# Nanobody recognition of a strand and helix on a PhzF family protein

A protein surface that combines charged side chains, nonpolar side chains and open backbone hydrogen-bonding groups poses a mixed chemical problem: a binder has to match its shape while compensating for the water it displaces. The site examined here belongs to a PhzF family phenazine biosynthesis protein from the Terrabacteria group, and the binder is a 122-residue nanobody. All structures and binding effects are computed predictions, with none measured experimentally.

Target sequence: MTDIRVYHVDAFTTEKFGGNAAGVVLGGEFLTEDDMQSIAKELNLPESVFLLPAHDKKADYRVKYFTPTEEVNFCGHATVGLTWLLATELGLAKERSGVVLETKIGHVPVEWHEEKRQGR

Starting nanobody: QVQLVESGGGSAQPGGSLRLSCAVSGSGFDIVLMGWFRQAPGKQRELVARIYPADGRTNYADSVKGRFTISRDNGWNTVYLQSNSLKPEDSAVYYCNVVVWVGGGGILRKYWGQGTQVTVSS

Computed backbone of the complex, before any changes:
């Protein structure tokens, strides 16, 4: 893949929009950690998460989290944004109830649930 | 559209030097990452050096640290790799690589040069 896709996703904590934005970066498997840090600095969002191929066959993906200035071990709101993107824009909710992410703090299962029983 | 033109390759004796150049041209893009990769026959392409426009940082593969220097001109149109103290294991095709924002954002696109051969006699 020649393109790296970058999404700005608002992580909601209430019914109204007011959460922190997170960067979600797909297709960056050739990027080094220093490359990812530089992209996160350019994005200048509170945190960005990079979706990478998993090393471990027990995980679906590997993820790394960056602020504009440093890597962090885990970021909940960026993970919420990533999970939303995987479930909705990438359609994984149609096929499965969640994924297992390989992170610096270990394997993290994440599941998506319908926020409401309002269909789609 | 982005075009990359590499030059400066060739043959060298062990301990010699070559300076590689990569001229970046085109419009409608902002450069995010610049660097050099190399590929020897039968091997995977490997990173040699990066330069990061946002803060000017550089990064090098362990095998070339202290011998190679990446730099750029003030306009960010040309990136250089000064390759000193060359060894036979440095023989490879060297590729310029840039990653750019295209259009109004949302897509980062990577571009590769055509490659320039560096041959260090054994």

Residues are numbered sequentially along each chain, without an antibody numbering scheme. In the starting model, the nanobody's CDR3 loop forms backbone hydrogen bonds with Thr2, Ile4 and Val6 of the target's N-terminal strand. CDR1 and CDR2 face a target helix bearing Asp34, Asp35, Ser38, Ile39, Lys41 and Glu42. Each candidate is made from the running best and compared with it.

## The helix face and the start of the strand

The R57I substitution is predicted to compromise affinity for the target. In the starting design, Arg57 of CDR2 forms a salt bridge with target Asp34. Isoleucine has neither the charge nor the reach to replace it, which probably explains why the candidate cannot be placed reliably on the target. Arg57 stays.

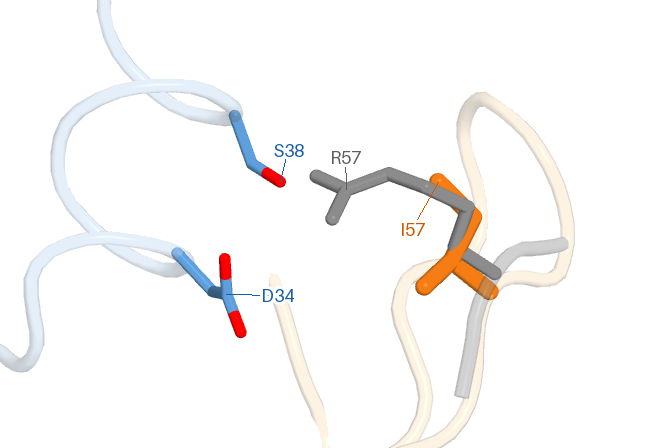
R57I is shown near target Asp34 and Ser38, with the old side chain in gray, the new one in orange and target residues in blue. In every panel, a dashed line is a polar contact in that particular model; the discussion ignores those that don't recur across predictions.

The sequence containing K110T is expected to bind with about the same tightness. Lys110 of CDR3 pairs its backbone with that of target Thr2 and rests against target Phe30. Threonine also hydrogen-bonds to the Thr2 backbone and touches Phe30, so the positive charge appears dispensable. Elsewhere, binder Gly106 loses its bond to target Val6 and binder Ile107 its contact with target Asp3, with no evident net cost. The substitution is not kept.

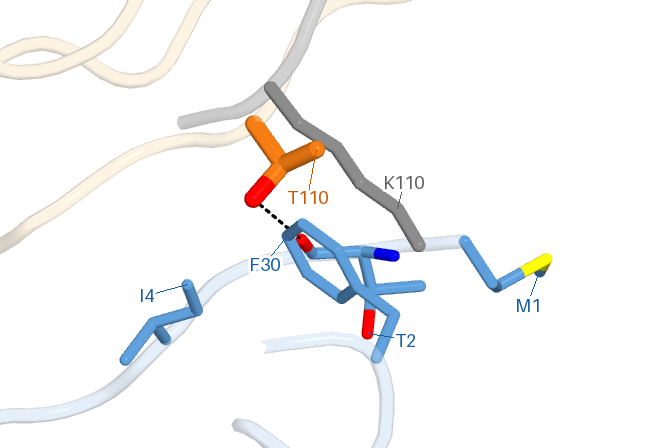
K110T is shown with target Met1, Thr2, Ile4 and Phe30.

With L33H, modelled binding is looser than that of the running best. Leu33 of CDR1 lies against target Asp35, whereas the histidine candidate has no dependable bound arrangement. Although histidine can hydrogen-bond to a carboxylate, its rigid, polar ring may fit this space less well than leucine does.

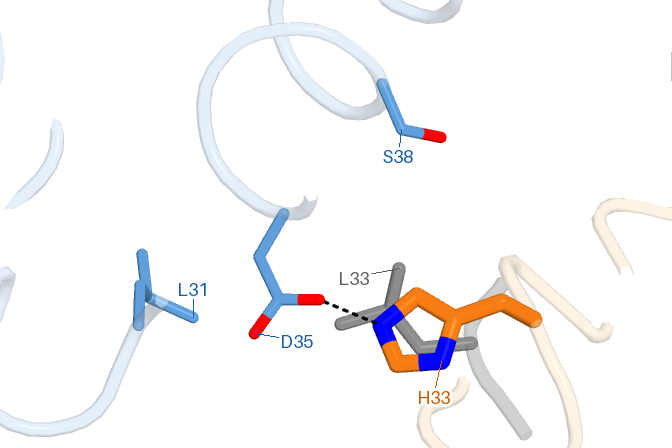
L33H is shown with target Leu31, Asp35 and Ser38.

The Y52G substitution lowers predicted affinity. Tyr52 of CDR2 covers target Asp34, Asp35 and Ser38 and forms a hydrogen bond with Asp35. Glycine removes the entire side chain and makes the backbone more flexible, and either effect could account for the uncertain docking that follows. The starting design remains the running best.

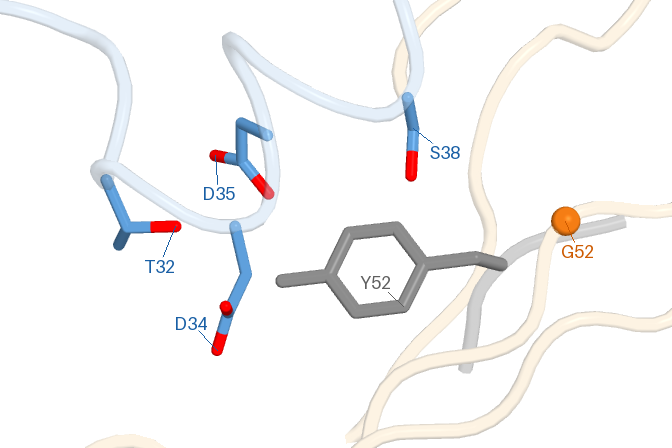
Y52G is shown with target Thr32, Asp34, Asp35 and Ser38.

## CDR3 along the target strand

The sequence containing V99I+G106N is predicted to bind more tightly and becomes the running best. Binder Val99 only grazes target Phe30, and Ile99 makes similarly faint contact with target Leu31 and Asp35. Binder Asn106 keeps the backbone hydrogen bond that glycine makes with target Val6, while binder Lys110 gains a bond to the backbone of Phe30. The pair may settle the loop into a more favorable shape, but neither substitution can be credited separately.

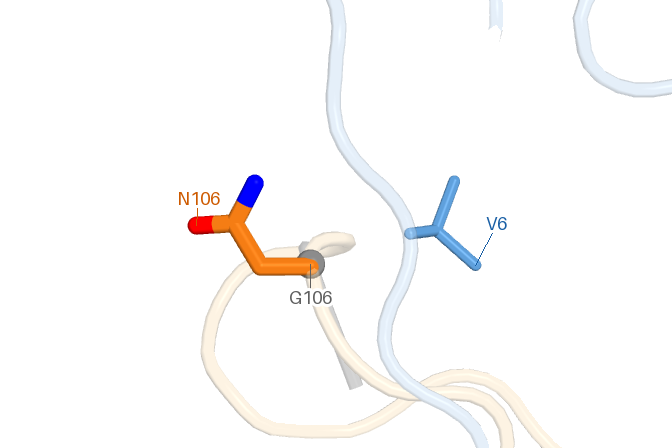
G106N is shown with target Val6.

With L108N, computed binding is far looser than that of the running best. Binder Leu108 pairs its backbone with target Ile4 and sets its side chain against target Val6 and Ile39, bridging strand and helix. The asparagine candidate yields no trustworthy complex. A likely reason is that an amide would give up water here without finding hydrogen-bond partners among these nonpolar side chains.

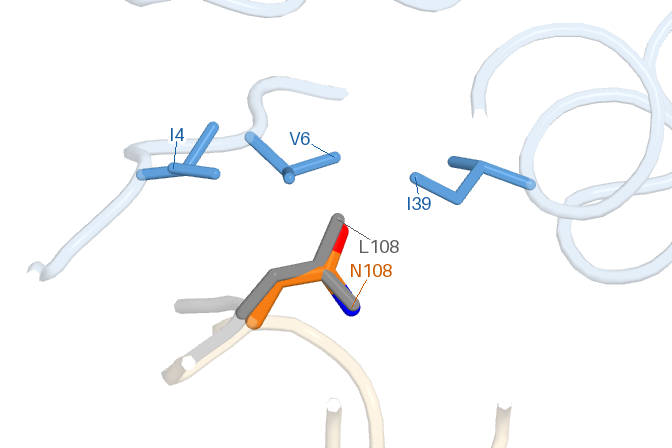
L108N, laid onto the earlier design's pose, is shown with target Ile4, Val6 and Ile39.

The N106D substitution leaves predicted affinity essentially unchanged. Aspartate makes the same backbone hydrogen bond with target Val6 as asparagine does. Because this contact runs through the main chain, it is plausibly indifferent to the added charge. The running best keeps Asn106.

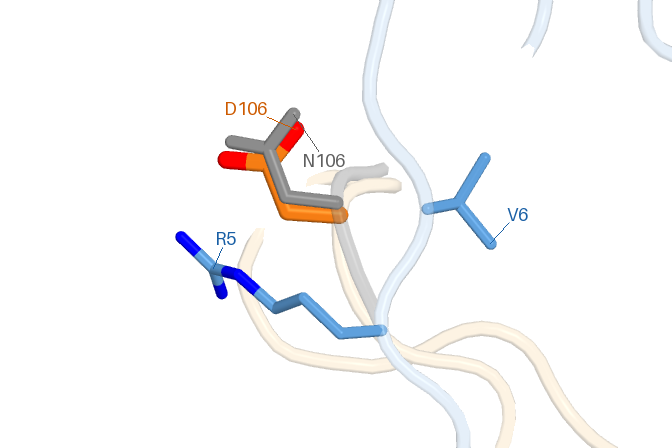
N106D is shown with target Arg5 and Val6.

The sequence containing I107V is expected to bind about as tightly as the running best. Both side chains lie against target Asp3, and both are β-branched, a shape that suits an extended strand. The extra carbon of isoleucine seems to contribute little, and the substitution is not carried forward.

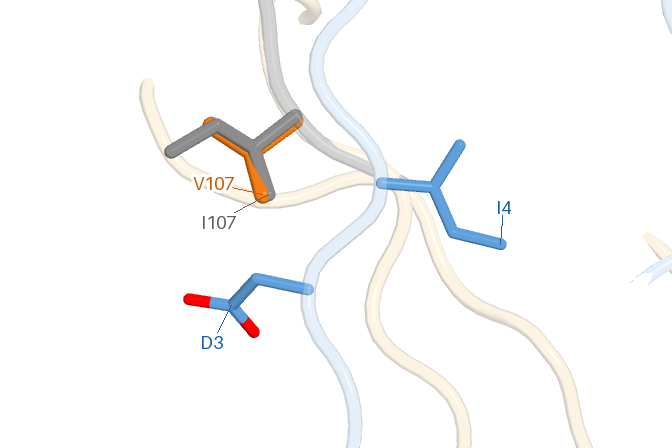
I107V is shown with target Asp3 and Ile4.

## CDR1 against the helix

With L33Y, the binder is predicted to hold the target far more loosely. Leucine's contact with target Asp35 gives way to a model with no well-defined placement. Histidine and tyrosine both fare worse than leucine here, suggesting that the position accommodates rings poorly. A ring might also disturb binder Arg50 and Tyr52, which engage the same aspartate.

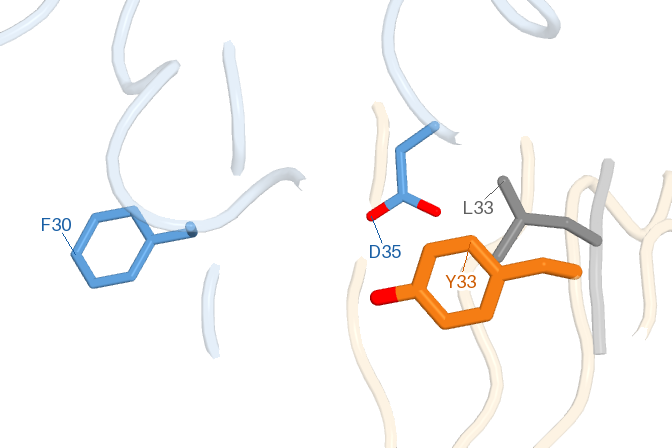
L33Y is shown with target Phe30 and Asp35.

The V32Y substitution sharply reduces computed affinity. In the running best, binder Val32 only brushes target Ile39 and Glu42, yet the tyrosine candidate cannot be docked with confidence. Losing such light contacts hardly explains so large an effect. Tyrosine may instead crowd the helix or distort CDR1, so Val32 could be sitting in a space with little room to spare.

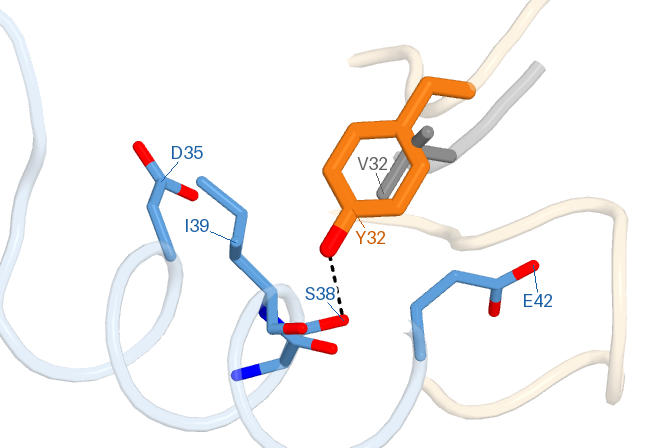
V32Y is shown with target Asp35, Ser38, Ile39 and Glu42.

## The nonpolar surface between strand and helix

The sequence containing L108V is modelled as binding far more loosely. Valine preserves the nonpolar character of binder Leu108, but no reliable complex emerges. Being shorter and branched nearer the backbone, it probably cannot reach target Val6 and Ile39 as leucine does. Together with L108N, this suggests that the position needs both hydrophobicity and leucine's shape.

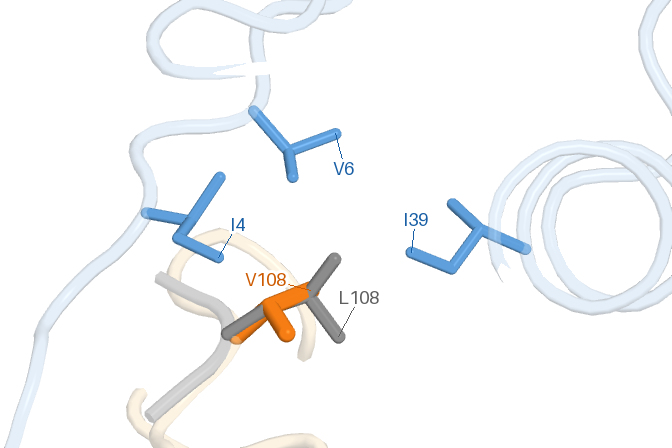
L108V is shown with target Ile4, Val6 and Ile39.

With K110L, predicted binding is tighter, and the candidate becomes the running best. Binder Leu110 retains the backbone pairing with target Thr2. It gives up lysine's hydrogen bond to the target Phe30 backbone and instead nestles against Thr2, Ile4 and Phe30. Binder Trp101 also gains contact with target Ile39. Leucine plausibly buries this largely nonpolar patch better than charged lysine or the small threonine tried earlier.

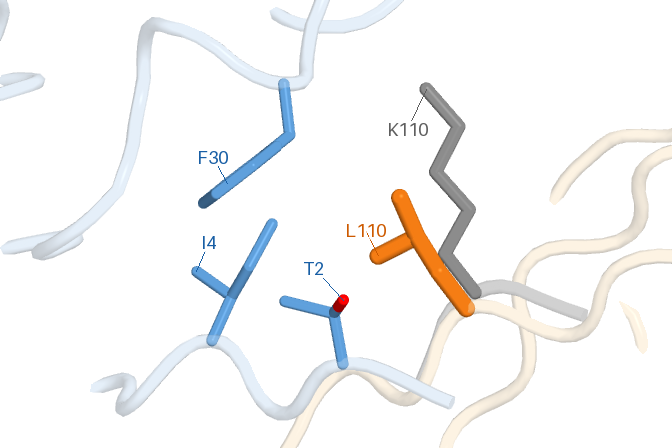
K110L is shown with target Thr2, Ile4 and Phe30.

## The tip of CDR2

The A54I substitution boosts predicted affinity and is carried forward. Binder Ala54 scarcely reaches target Glu42, whereas isoleucine lies against both Lys41 and Glu42. These charged residues have hydrocarbon stems, which likely give the larger side chain a surface to cover. Binder Arg57 also gains a hydrogen bond to the backbone of target Asp34.

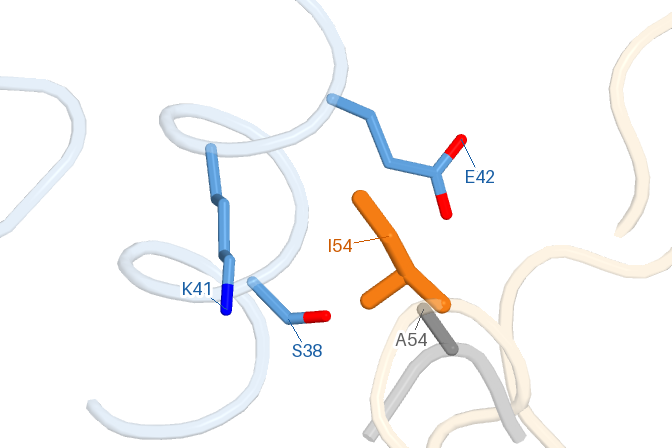
A54I is shown with target Ser38, Lys41 and Glu42.

The sequence containing P53V is computed to bind more tightly and becomes the running best. Neither proline nor valine makes lasting contact with the target, so direct interactions do not explain the gain. Binder Arg57 does acquire a hydrogen bond to target Ser38. Removing the proline ring may let CDR2 adjust and present its other side chains more favorably.

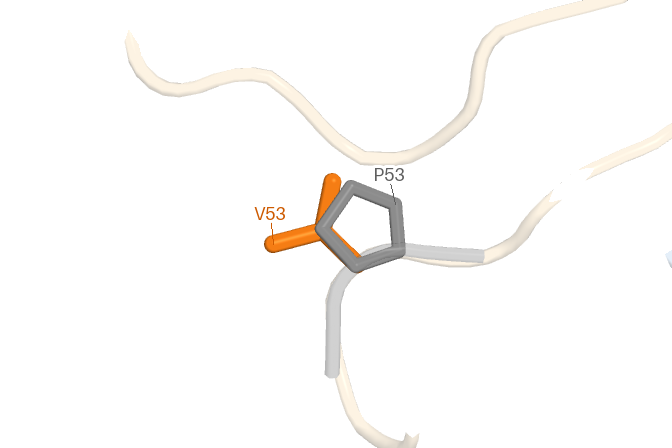
P53V is shown with no target residue close enough to be drawn.

## The target's N-terminus

With R109K, the binder is predicted to be far looser than the running best. Like Arg109 of CDR3, lysine touches target Met1 and Asp3 and forms a salt bridge with Asp3. The only contact lost is between binder Leu110 and target Ile4, which does not readily explain the size of the effect. Arginine's broad, flat guanidinium group may support a local geometry that lysine cannot. Arg109 stays.

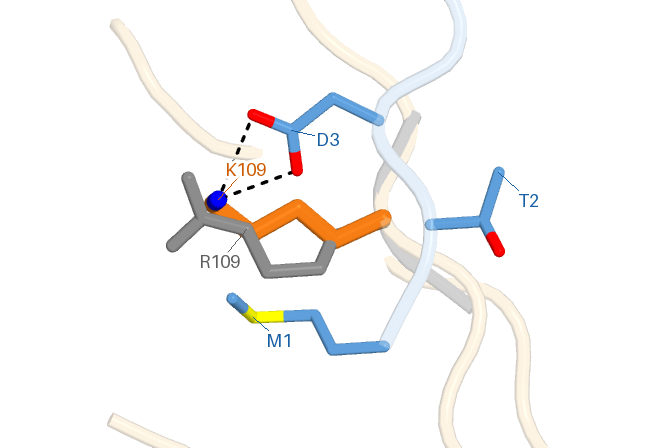
R109K is shown with target Met1, Thr2 and Asp3.

## The whole interface

The best design overall carries P53V+A54I+V99I+G106N+K110L. It is predicted to bind far better than the starting nanobody, and its interface is modelled with confidence.

Final nanobody: QVQLVESGGGSAQPGGSLRLSCAVSGSGFDIVLMGWFRQAPGKQRELVARIYVIDGRTNYADSVKGRFTISRDNGWNTVYLQSNSLKPEDSAVYYCNVIVWVGGGNILRLYWGQGTQVTVSS

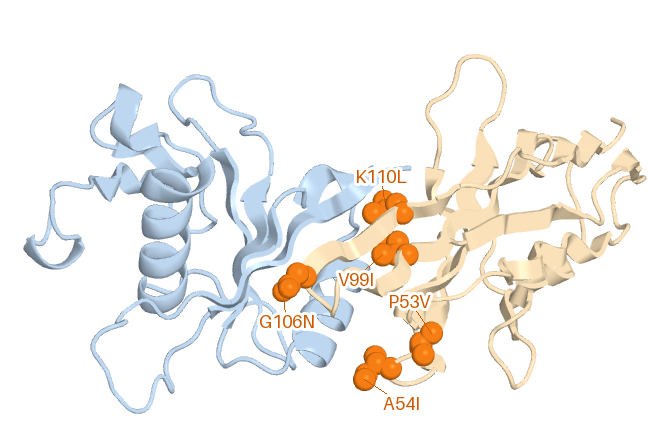
The final complex is shown with the target in pale blue, the binder in pale orange and the side chains that differ from the start as orange spheres.

Along the target strand, the predictions favor a CDR3 that pairs its backbone through positions 106, 108 and 110 and covers the adjoining nonpolar surface with Trp101, Leu108 and Leu110. Arginine is preferred at binder position 109, opposite target Asp3. Position 106 accepts asparagine or aspartate, and position 107 isoleucine or valine. The benefit of Ile99 and Asn106 is seen only as a pair.

On the helix, the favored binder meets target Asp35 with Arg50 and Tyr52, Asp34 with Arg57 and Asn59, and Lys41 with Asp55. Aliphatic side chains complete this face: Leu33 against target Asp35, Ile54 against target Lys41 and Glu42, and Val53 in place of proline within the loop.

The predictions disfavor rings at binder positions 32 and 33, removal of the Tyr52 side chain or the Arg57 charge, and a polar or shorter residue at 108. Even conservative exchanges call for caution, since valine at 108 and lysine at 109 both carry large predicted penalties.